# Mutating a minibinder against an ASCH domain-containing protein

The target, an ASCH domain-containing protein from Nitrososphaeria (possibly one domain of it): MKCLSLKQPYAVLLATGKKTIEIRKWNTNFRGTFLIHASKNVNRDACSALGFDEYKLVKGAIIGKAFVYDVIKYTTKDIFLRDHQKHFSIEDINSNQSFKRYGFLVKDHLEFGEEIPYLGKLGFFEVSDLSI

The starting design, a helical minibinder of 90 residues: MEIERRIREREGPEAARFMMELARLAVELLNRVRRRNGRPPVSEEEVAAYLAGRPEELRNRLQYYRRNGDRELRRLVAEVVIALVLADLN

The site lay mostly on the target's C-terminal loops. Binder helix 2 ran along target Phe112 to Ile116, a stretch offering hydrophobic side chains, accessible backbone and the negative charge of Glu114. Binder helix 5 covered target Leu110, Phe112, Ile116 and Tyr118 and reached the strand residues Met1, Leu35 and Lys65. Binder Arg54 and Glu57 met the target's tail.

All structures were computed, and every binding outcome was inferred from them rather than measured. A script made each variant by mutating the best binder so far, called the working design.

## Variant 1

Binder Leu29 to His and Arg36 to Trp were tried together. Leu29 had rested on target Ile116, while Arg36 had lain along target Gly113 and formed a salt bridge with Glu114. The predicted effect on binding was strongly unfavorable, and the pair was dropped.

The binder could no longer be placed with confidence. A polar ring on a hydrophobic contact or a bulky indole in place of a charge could each have been responsible.

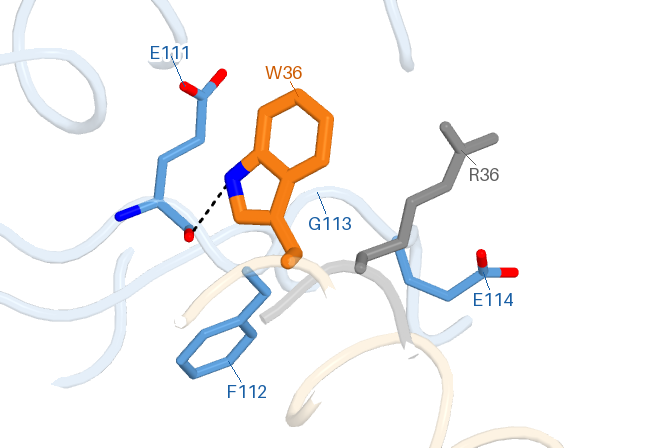
Binder Arg36 to Trp, with the old side chain gray, the new one orange, and target Glu111, Phe112, Gly113 and Glu114 blue. Only one of the repeated predictions is pictured each time, with dashes for its possible hydrogen bonds; the discussion ignores those that don't recur across predictions.

## Variant 2

Binder Arg36 to Ser shortened the partner of target Glu114, and Arg54 to His changed a loop residue touching target Ser131. The bottom line was essentially unaffected predicted binding, so the starting design stayed.

Ser36 reached only target Gly113, and His54 made no lasting contact. Apparently neither arginine was essential.

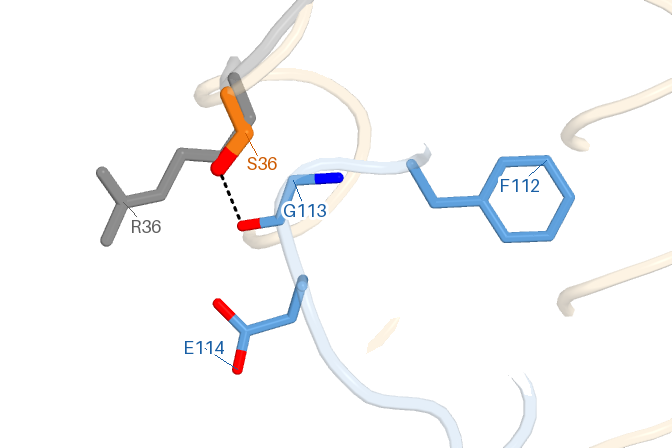
Binder Arg36 to Ser beside target Phe112, Gly113 and Glu114.

## Variant 3

Binder Asn37 to Tyr replaced a side chain that had hydrogen-bonded to the backbone of target Phe112. The prediction flagged a possible large loss of affinity, and the mutation was discarded.

No reliable arrangement of the complex emerged. Bonding to backbone demands close, well-aimed contact, and tyrosine was probably too large to provide it here.

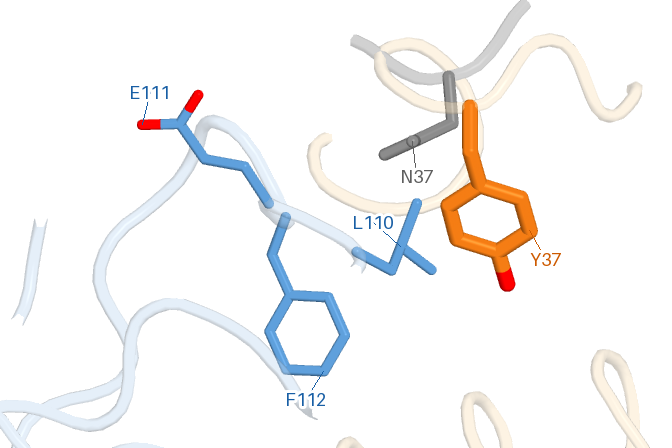
Binder Asn37 to Tyr near target Leu110, Glu111 and Phe112.

## Variant 4

Binder Glu79 to Met altered a helix 5 residue that had hydrogen-bonded to target Tyr118 and lain against both it and Ser128. This variant showed much poorer predicted binding and was set aside.

Met79 touched target Ser128 and Asp129 but left Tyr118. Binder Val33 gained a contact with target Phe112, and binder Arg61 a salt bridge with target Asp129, without making up the loss. The likely cost was the carboxylate, a good acceptor for a tyrosine hydroxyl.

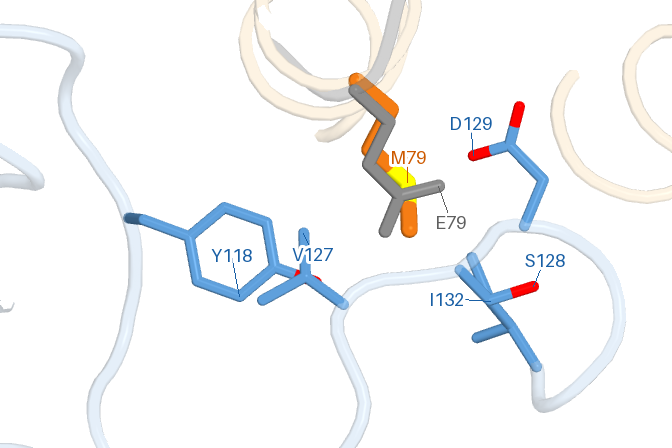
Binder Glu79 to Met among target Tyr118, Val127, Ser128, Asp129 and Ile132.

## Variant 5

Binder Glu57 to Phe came with Val85 to Gln. The old residues had touched target Ile132 and Phe112, respectively. The computed effect on binding was very unfavorable, and neither was kept.

Both contacts survived, and Gln85 added a hydrogen bond to the target Phe112 backbone. However, the binder shifted, parting its Leu29 from target Ile116 and its Arg32 from target Glu114. The new bond may have come at the expense of helix 2's fit.

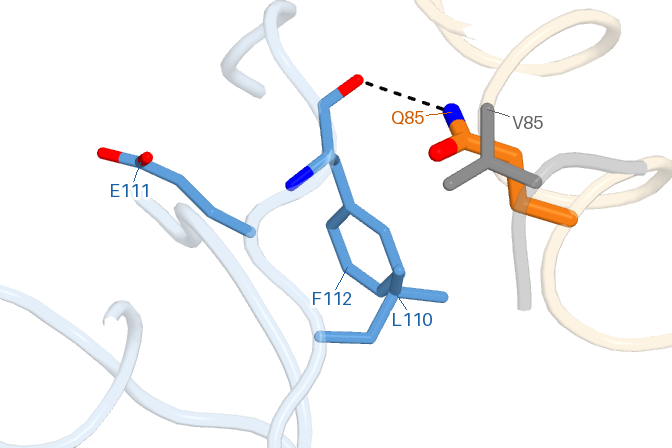
Binder Val85 to Gln near target Leu110, Glu111 and Phe112, with the old binder laid onto the new pose.

## Variant 6

Binder Ile7 to Leu changed a helix 1 residue with no persistent target contact. The verdict was improved predicted binding, and this became the working design.

Leu7 also stayed off the target, and binder Arg75 lost its hydrogen bond to target Tyr118. The contacts did not explain the gain, though better packing within the binder was one possibility.

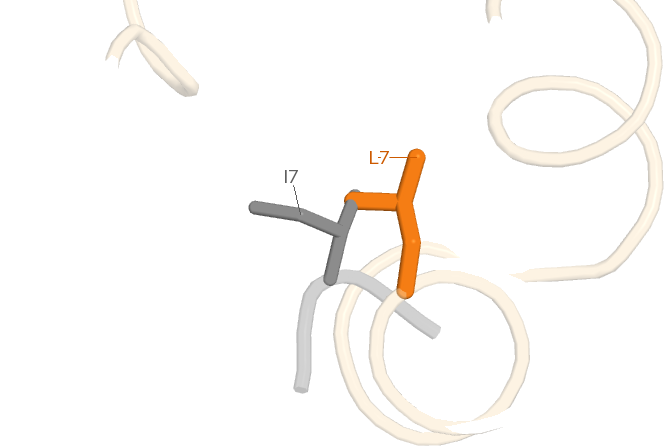
Binder Ile7 to Leu, with no target residue close enough to draw.

## Variant 7

Binder Leu29 to Tyr and Val33 to Met enlarged residues that had leaned on target Ile116 and Glu114, respectively. The model flagged a possible steep drop in affinity, and the pair was rejected.

Tyr29 moved to target Pro117, Met33 spread across target Phe112, Glu114 and Ile116, and binder Asn37 lost its backbone hydrogen bond. The combined bulk may have kept helix 2 from seating closely.

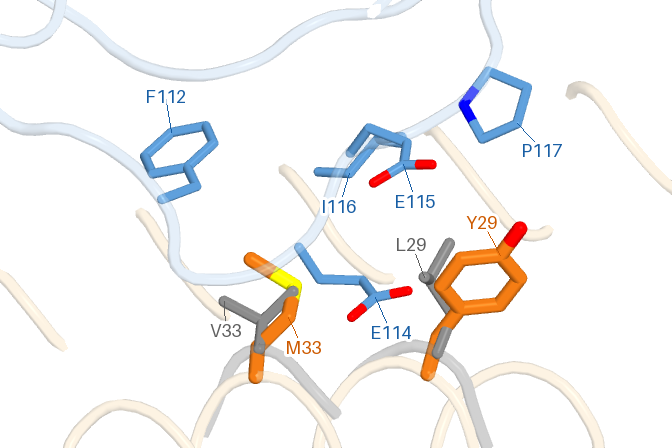
Binder Val33 to Met and Leu29 to Tyr against target Phe112 and Glu114 through Pro117.

## Variant 8

Binder Arg36 to Lys was paired with Ala78 to Ser. Arg36 had been salt-bridged to target Glu114, and Ala78 had sat against target Tyr118. The variant showed better predicted binding, and both mutations joined Leu7 in the working design.

Lys36 touched target Gly113 and Glu114 without the salt bridge, while Ser78 hydrogen-bonded to the backbone of target Pro117. Binder Val81 and Arg54 gained contacts with target Ile116 and Ile132, respectively. The small hydroxyl reaching backbone plausibly helped, but neither mutation was tested alone.

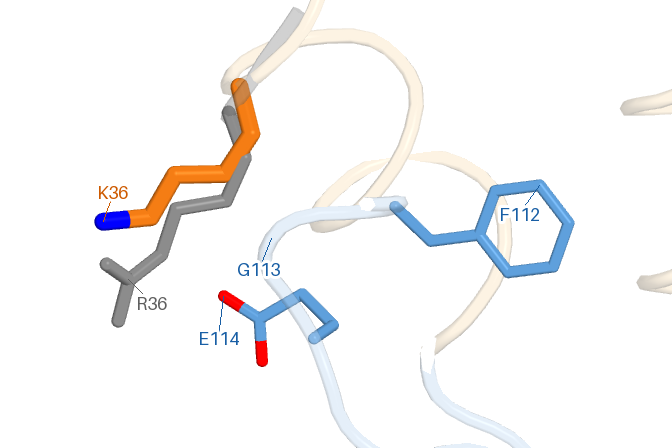
Binder Arg36 to Lys alongside target Phe112, Gly113 and Glu114.

## Variant 9

Binder Glu57 to Gln neutralized a residue that by now rested on target Leu130. The predicted effect on binding was about nil, and Glu57 stayed.

Gln57 only grazed target Leu130, Ser131 and Ile132, suggesting that neither the charge nor the closer contact mattered much.

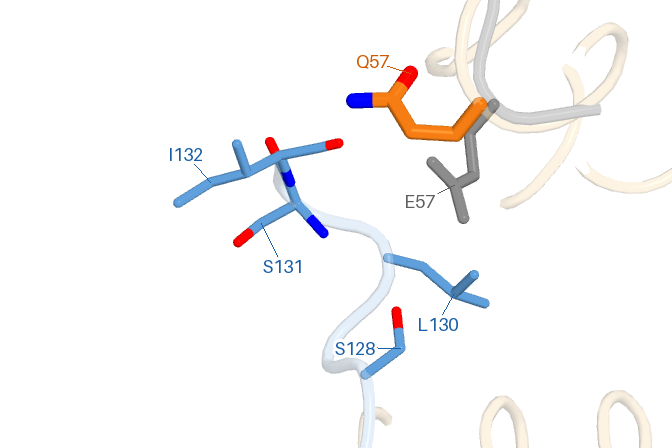
Binder Glu57 to Gln near target Ser128, Leu130, Ser131 and Ile132.

## Variant 10

Binder Val33 to Ile and Asn37 to His changed residues a helical turn apart. Val33 had touched target Glu114, and Asn37 had bonded to the target Phe112 backbone. The bottom line was improved predicted binding, and both were carried forward.

Ile33 covered target Phe112, Glu114 and Ile116. His37 lay against target Leu110 and Phe112 and hydrogen-bonded to the backbone of Glu111 and Phe112. Binder Lys36 now bonded to the target Gly113 backbone and formed a salt bridge with Glu114.

Histidine seemed to combine asparagine's hydrogen bonding with a ring that, unlike tyrosine's, fitted. The two mutations' shares could not be separated, and Met33 had reached the same partners as Ile33 in variant 7, so those contacts alone guaranteed nothing.

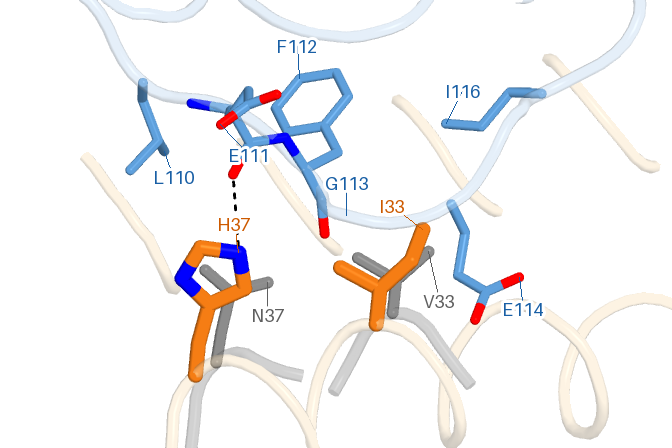
Binder Asn37 to His and Val33 to Ile against target Leu110 through Glu114 and Ile116.

## Variant 11

Binder Arg75 to Gln removed a positive charge near target Lys121. Arg75 had lain on target Tyr118 and by then had regained its hydrogen bond to it. The prediction pointed to little or no change in affinity, so Arg75 remained.

Gln75 still touched Tyr118 without bonding, and binder Leu89 settled onto target Leu110. Relief of charge repulsion may have offset the lost bond, or both may have been minor.

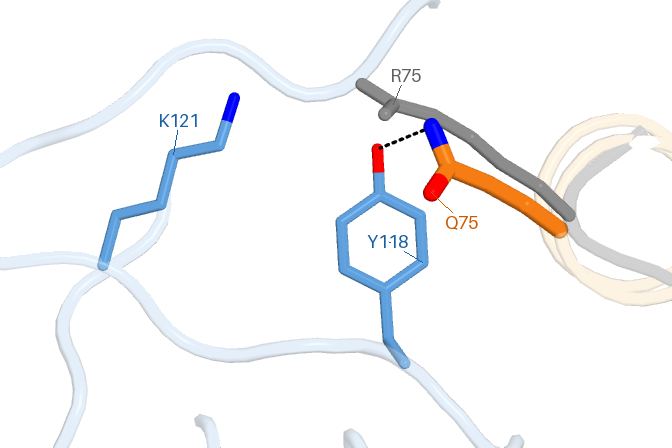
Binder Arg75 to Gln beside target Tyr118 and Lys121.

## Variant 12

Binder Lys36 to Arg and His37 to Asn restored two starting residues. Lys36 had engaged target Gly113 and Glu114, and His37 target Leu110 through Phe112. This variant showed poorer modelled binding and was not adopted.

Arg36 touched the same partners without lysine's polar bonds, Asn37 kept only the Phe112 backbone bond, and binder Ile33 lost target Phe112. This suggested that Ile33's fit depended on its neighbors.

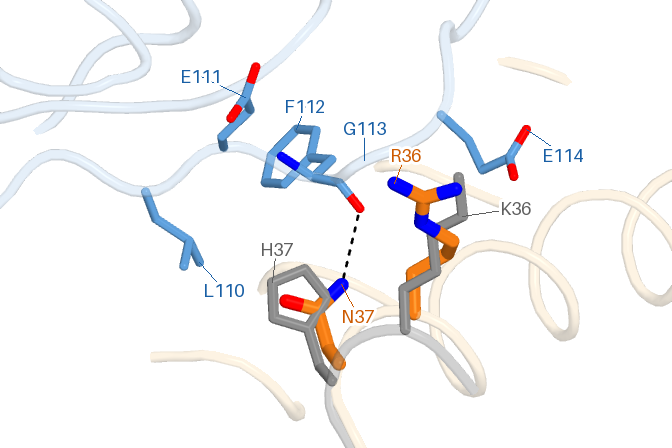
Binder Lys36 to Arg and His37 to Asn along target Leu110 through Glu114.

## Variant 13

Binder Leu89 to Phe enlarged a residue at the end of helix 5 that had only brushed target Lys65 and Leu110. The computed effect on binding was neutral, and Leu89 stayed.

Phe89 met target Leu110 more fully, while binder Ala83 lost contact with target Leu130, perhaps an even trade.

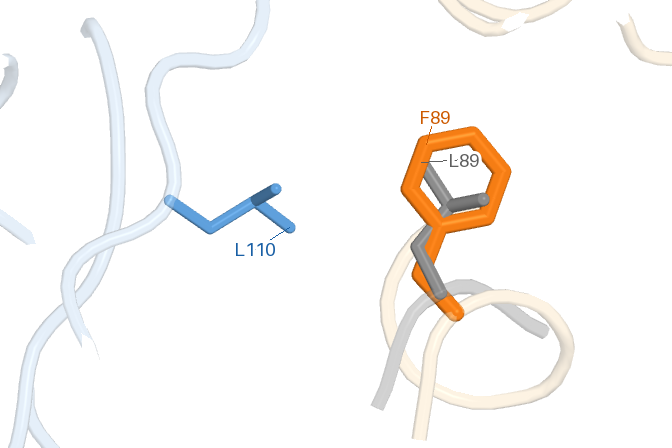
Binder Leu89 to Phe next to target Leu110.

## Variant 14

Binder Arg35 to Ala accompanied Leu89 to Phe. Arg35 had made no regular target contact, and Leu89 only glancing ones. Predicted binding came out essentially unaffected, and the working design stood.

Phe89 again met target Leu110. Binder Lys36 drew against target Glu114, while binder Ala83 and Leu86 lost target Leu130 and Lys65, respectively. Arg35 appeared dispensable.

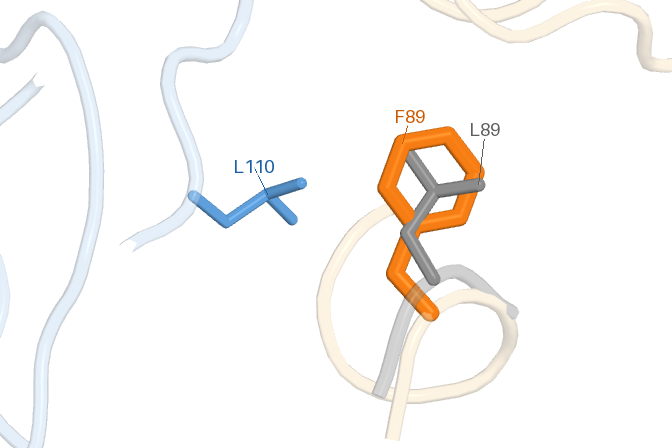
Binder Leu89 to Phe in this double mutant, with target Leu110.

## Variant 15

Binder Leu29 to Met was combined with His37 to Asn. Leu29 had rested on target Glu114 and Ile116, and His37 on target Leu110 through Phe112. The model flagged a possible affinity loss, and both were dropped.

Met29 touched target Ile116 and Pro117, and Asn37 again kept only the Phe112 backbone bond. As in variant 12, binder Ile33 lost target Phe112 and the bond to target Gly113 vanished. The shared pattern implicated the loss of histidine without isolating it.

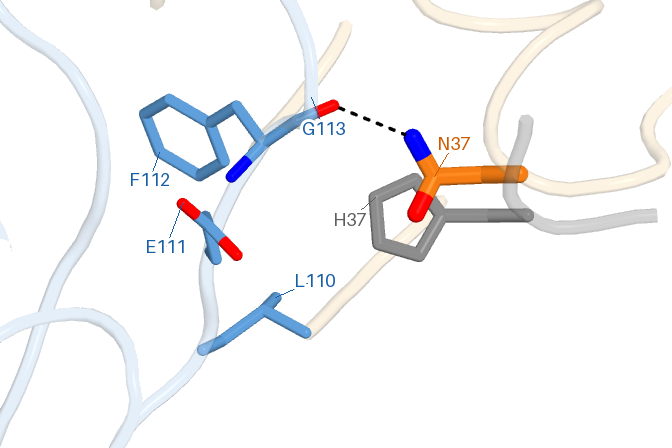
Binder His37 to Asn beside target Leu110 through Gly113.

## Variant 16

Binder Ile33 to Trp and Glu79 to Tyr introduced two aromatic rings. Ile33 had covered target Phe112, Glu114 and Ile116, while Glu79 had bonded to target Tyr118 and touched Ser128. The predicted effect on binding was severely unfavorable, and the pair was discarded.

The model found no dependable placement for the binder. Crowding at either position, or losing the carboxylate as in variant 4, could have been the cause.

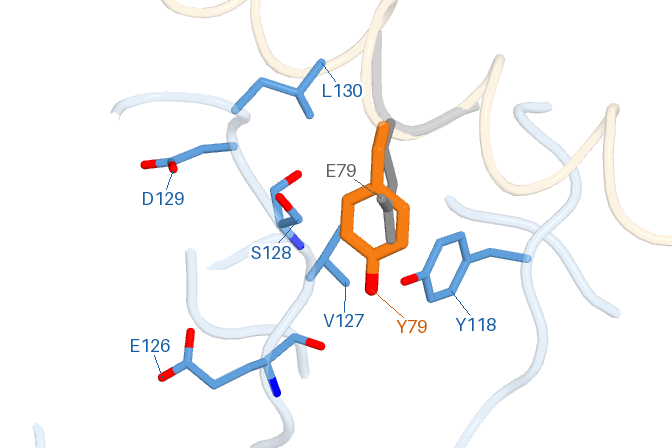
Binder Glu79 to Tyr near target Tyr118 and Glu126 through Leu130, with the variant laid onto the earlier design's pose.

## The final design

The best design was variant 10, carrying Ile7 to Leu, Val33 to Ile, Arg36 to Lys, Asn37 to His and Ala78 to Ser. Its predicted binding was far better than the starting design's, and its interface was modelled with confidence.

Its sequence: MEIERRLREREGPEAARFMMELARLAVELLNRIRRKHGRPPVSEEEVAAYLAGRPEELRNRLQYYRRNGDRELRRLVSEVVIALVLADLN

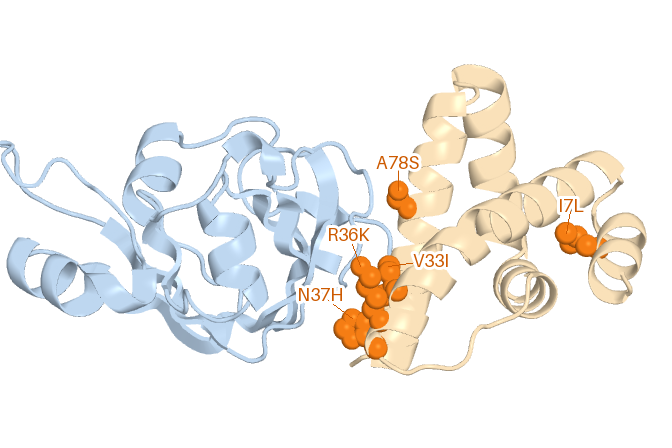
The final complex, with the target pale blue, the binder pale orange and side chains that differ from the start as orange spheres.

## What this target wants from a binder

On binder helix 2, the predictions favored moderately sized side chains that followed the target loop from Leu110 to Ile116. Leu29 and Ile33 supplied aliphatic packing, Arg32 and Lys36 paired with target Glu114, and His37 bonded to target backbone.

On binder helix 5, they favored a carboxylate at position 79 for target Tyr118, with a small hydroxyl at 78 for the target Pro117 backbone as part of a successful pair. Hydrophobic binder residues Val81, Ile82, Val85 and Leu86 covered the patch around target Leu35, Phe112 and Ile116, and binder Tyr50, Val80 and Ala83 met target Leu130, although most of these were never varied. Away from the interface, leucine was preferred at binder position 7, while the substitutions Ala35, His54, Gln57, Gln75 and Phe89 made little difference.

The predictions argued against tyrosine at binder position 37 and against giving up Glu79. On evidence from paired mutations only, they also disfavored rings at 29, tryptophan at 33 or 36, and Phe57 together with Gln85. Overall, they favored adding contacts only where the existing fit along the target loop and at target Tyr118 was largely preserved.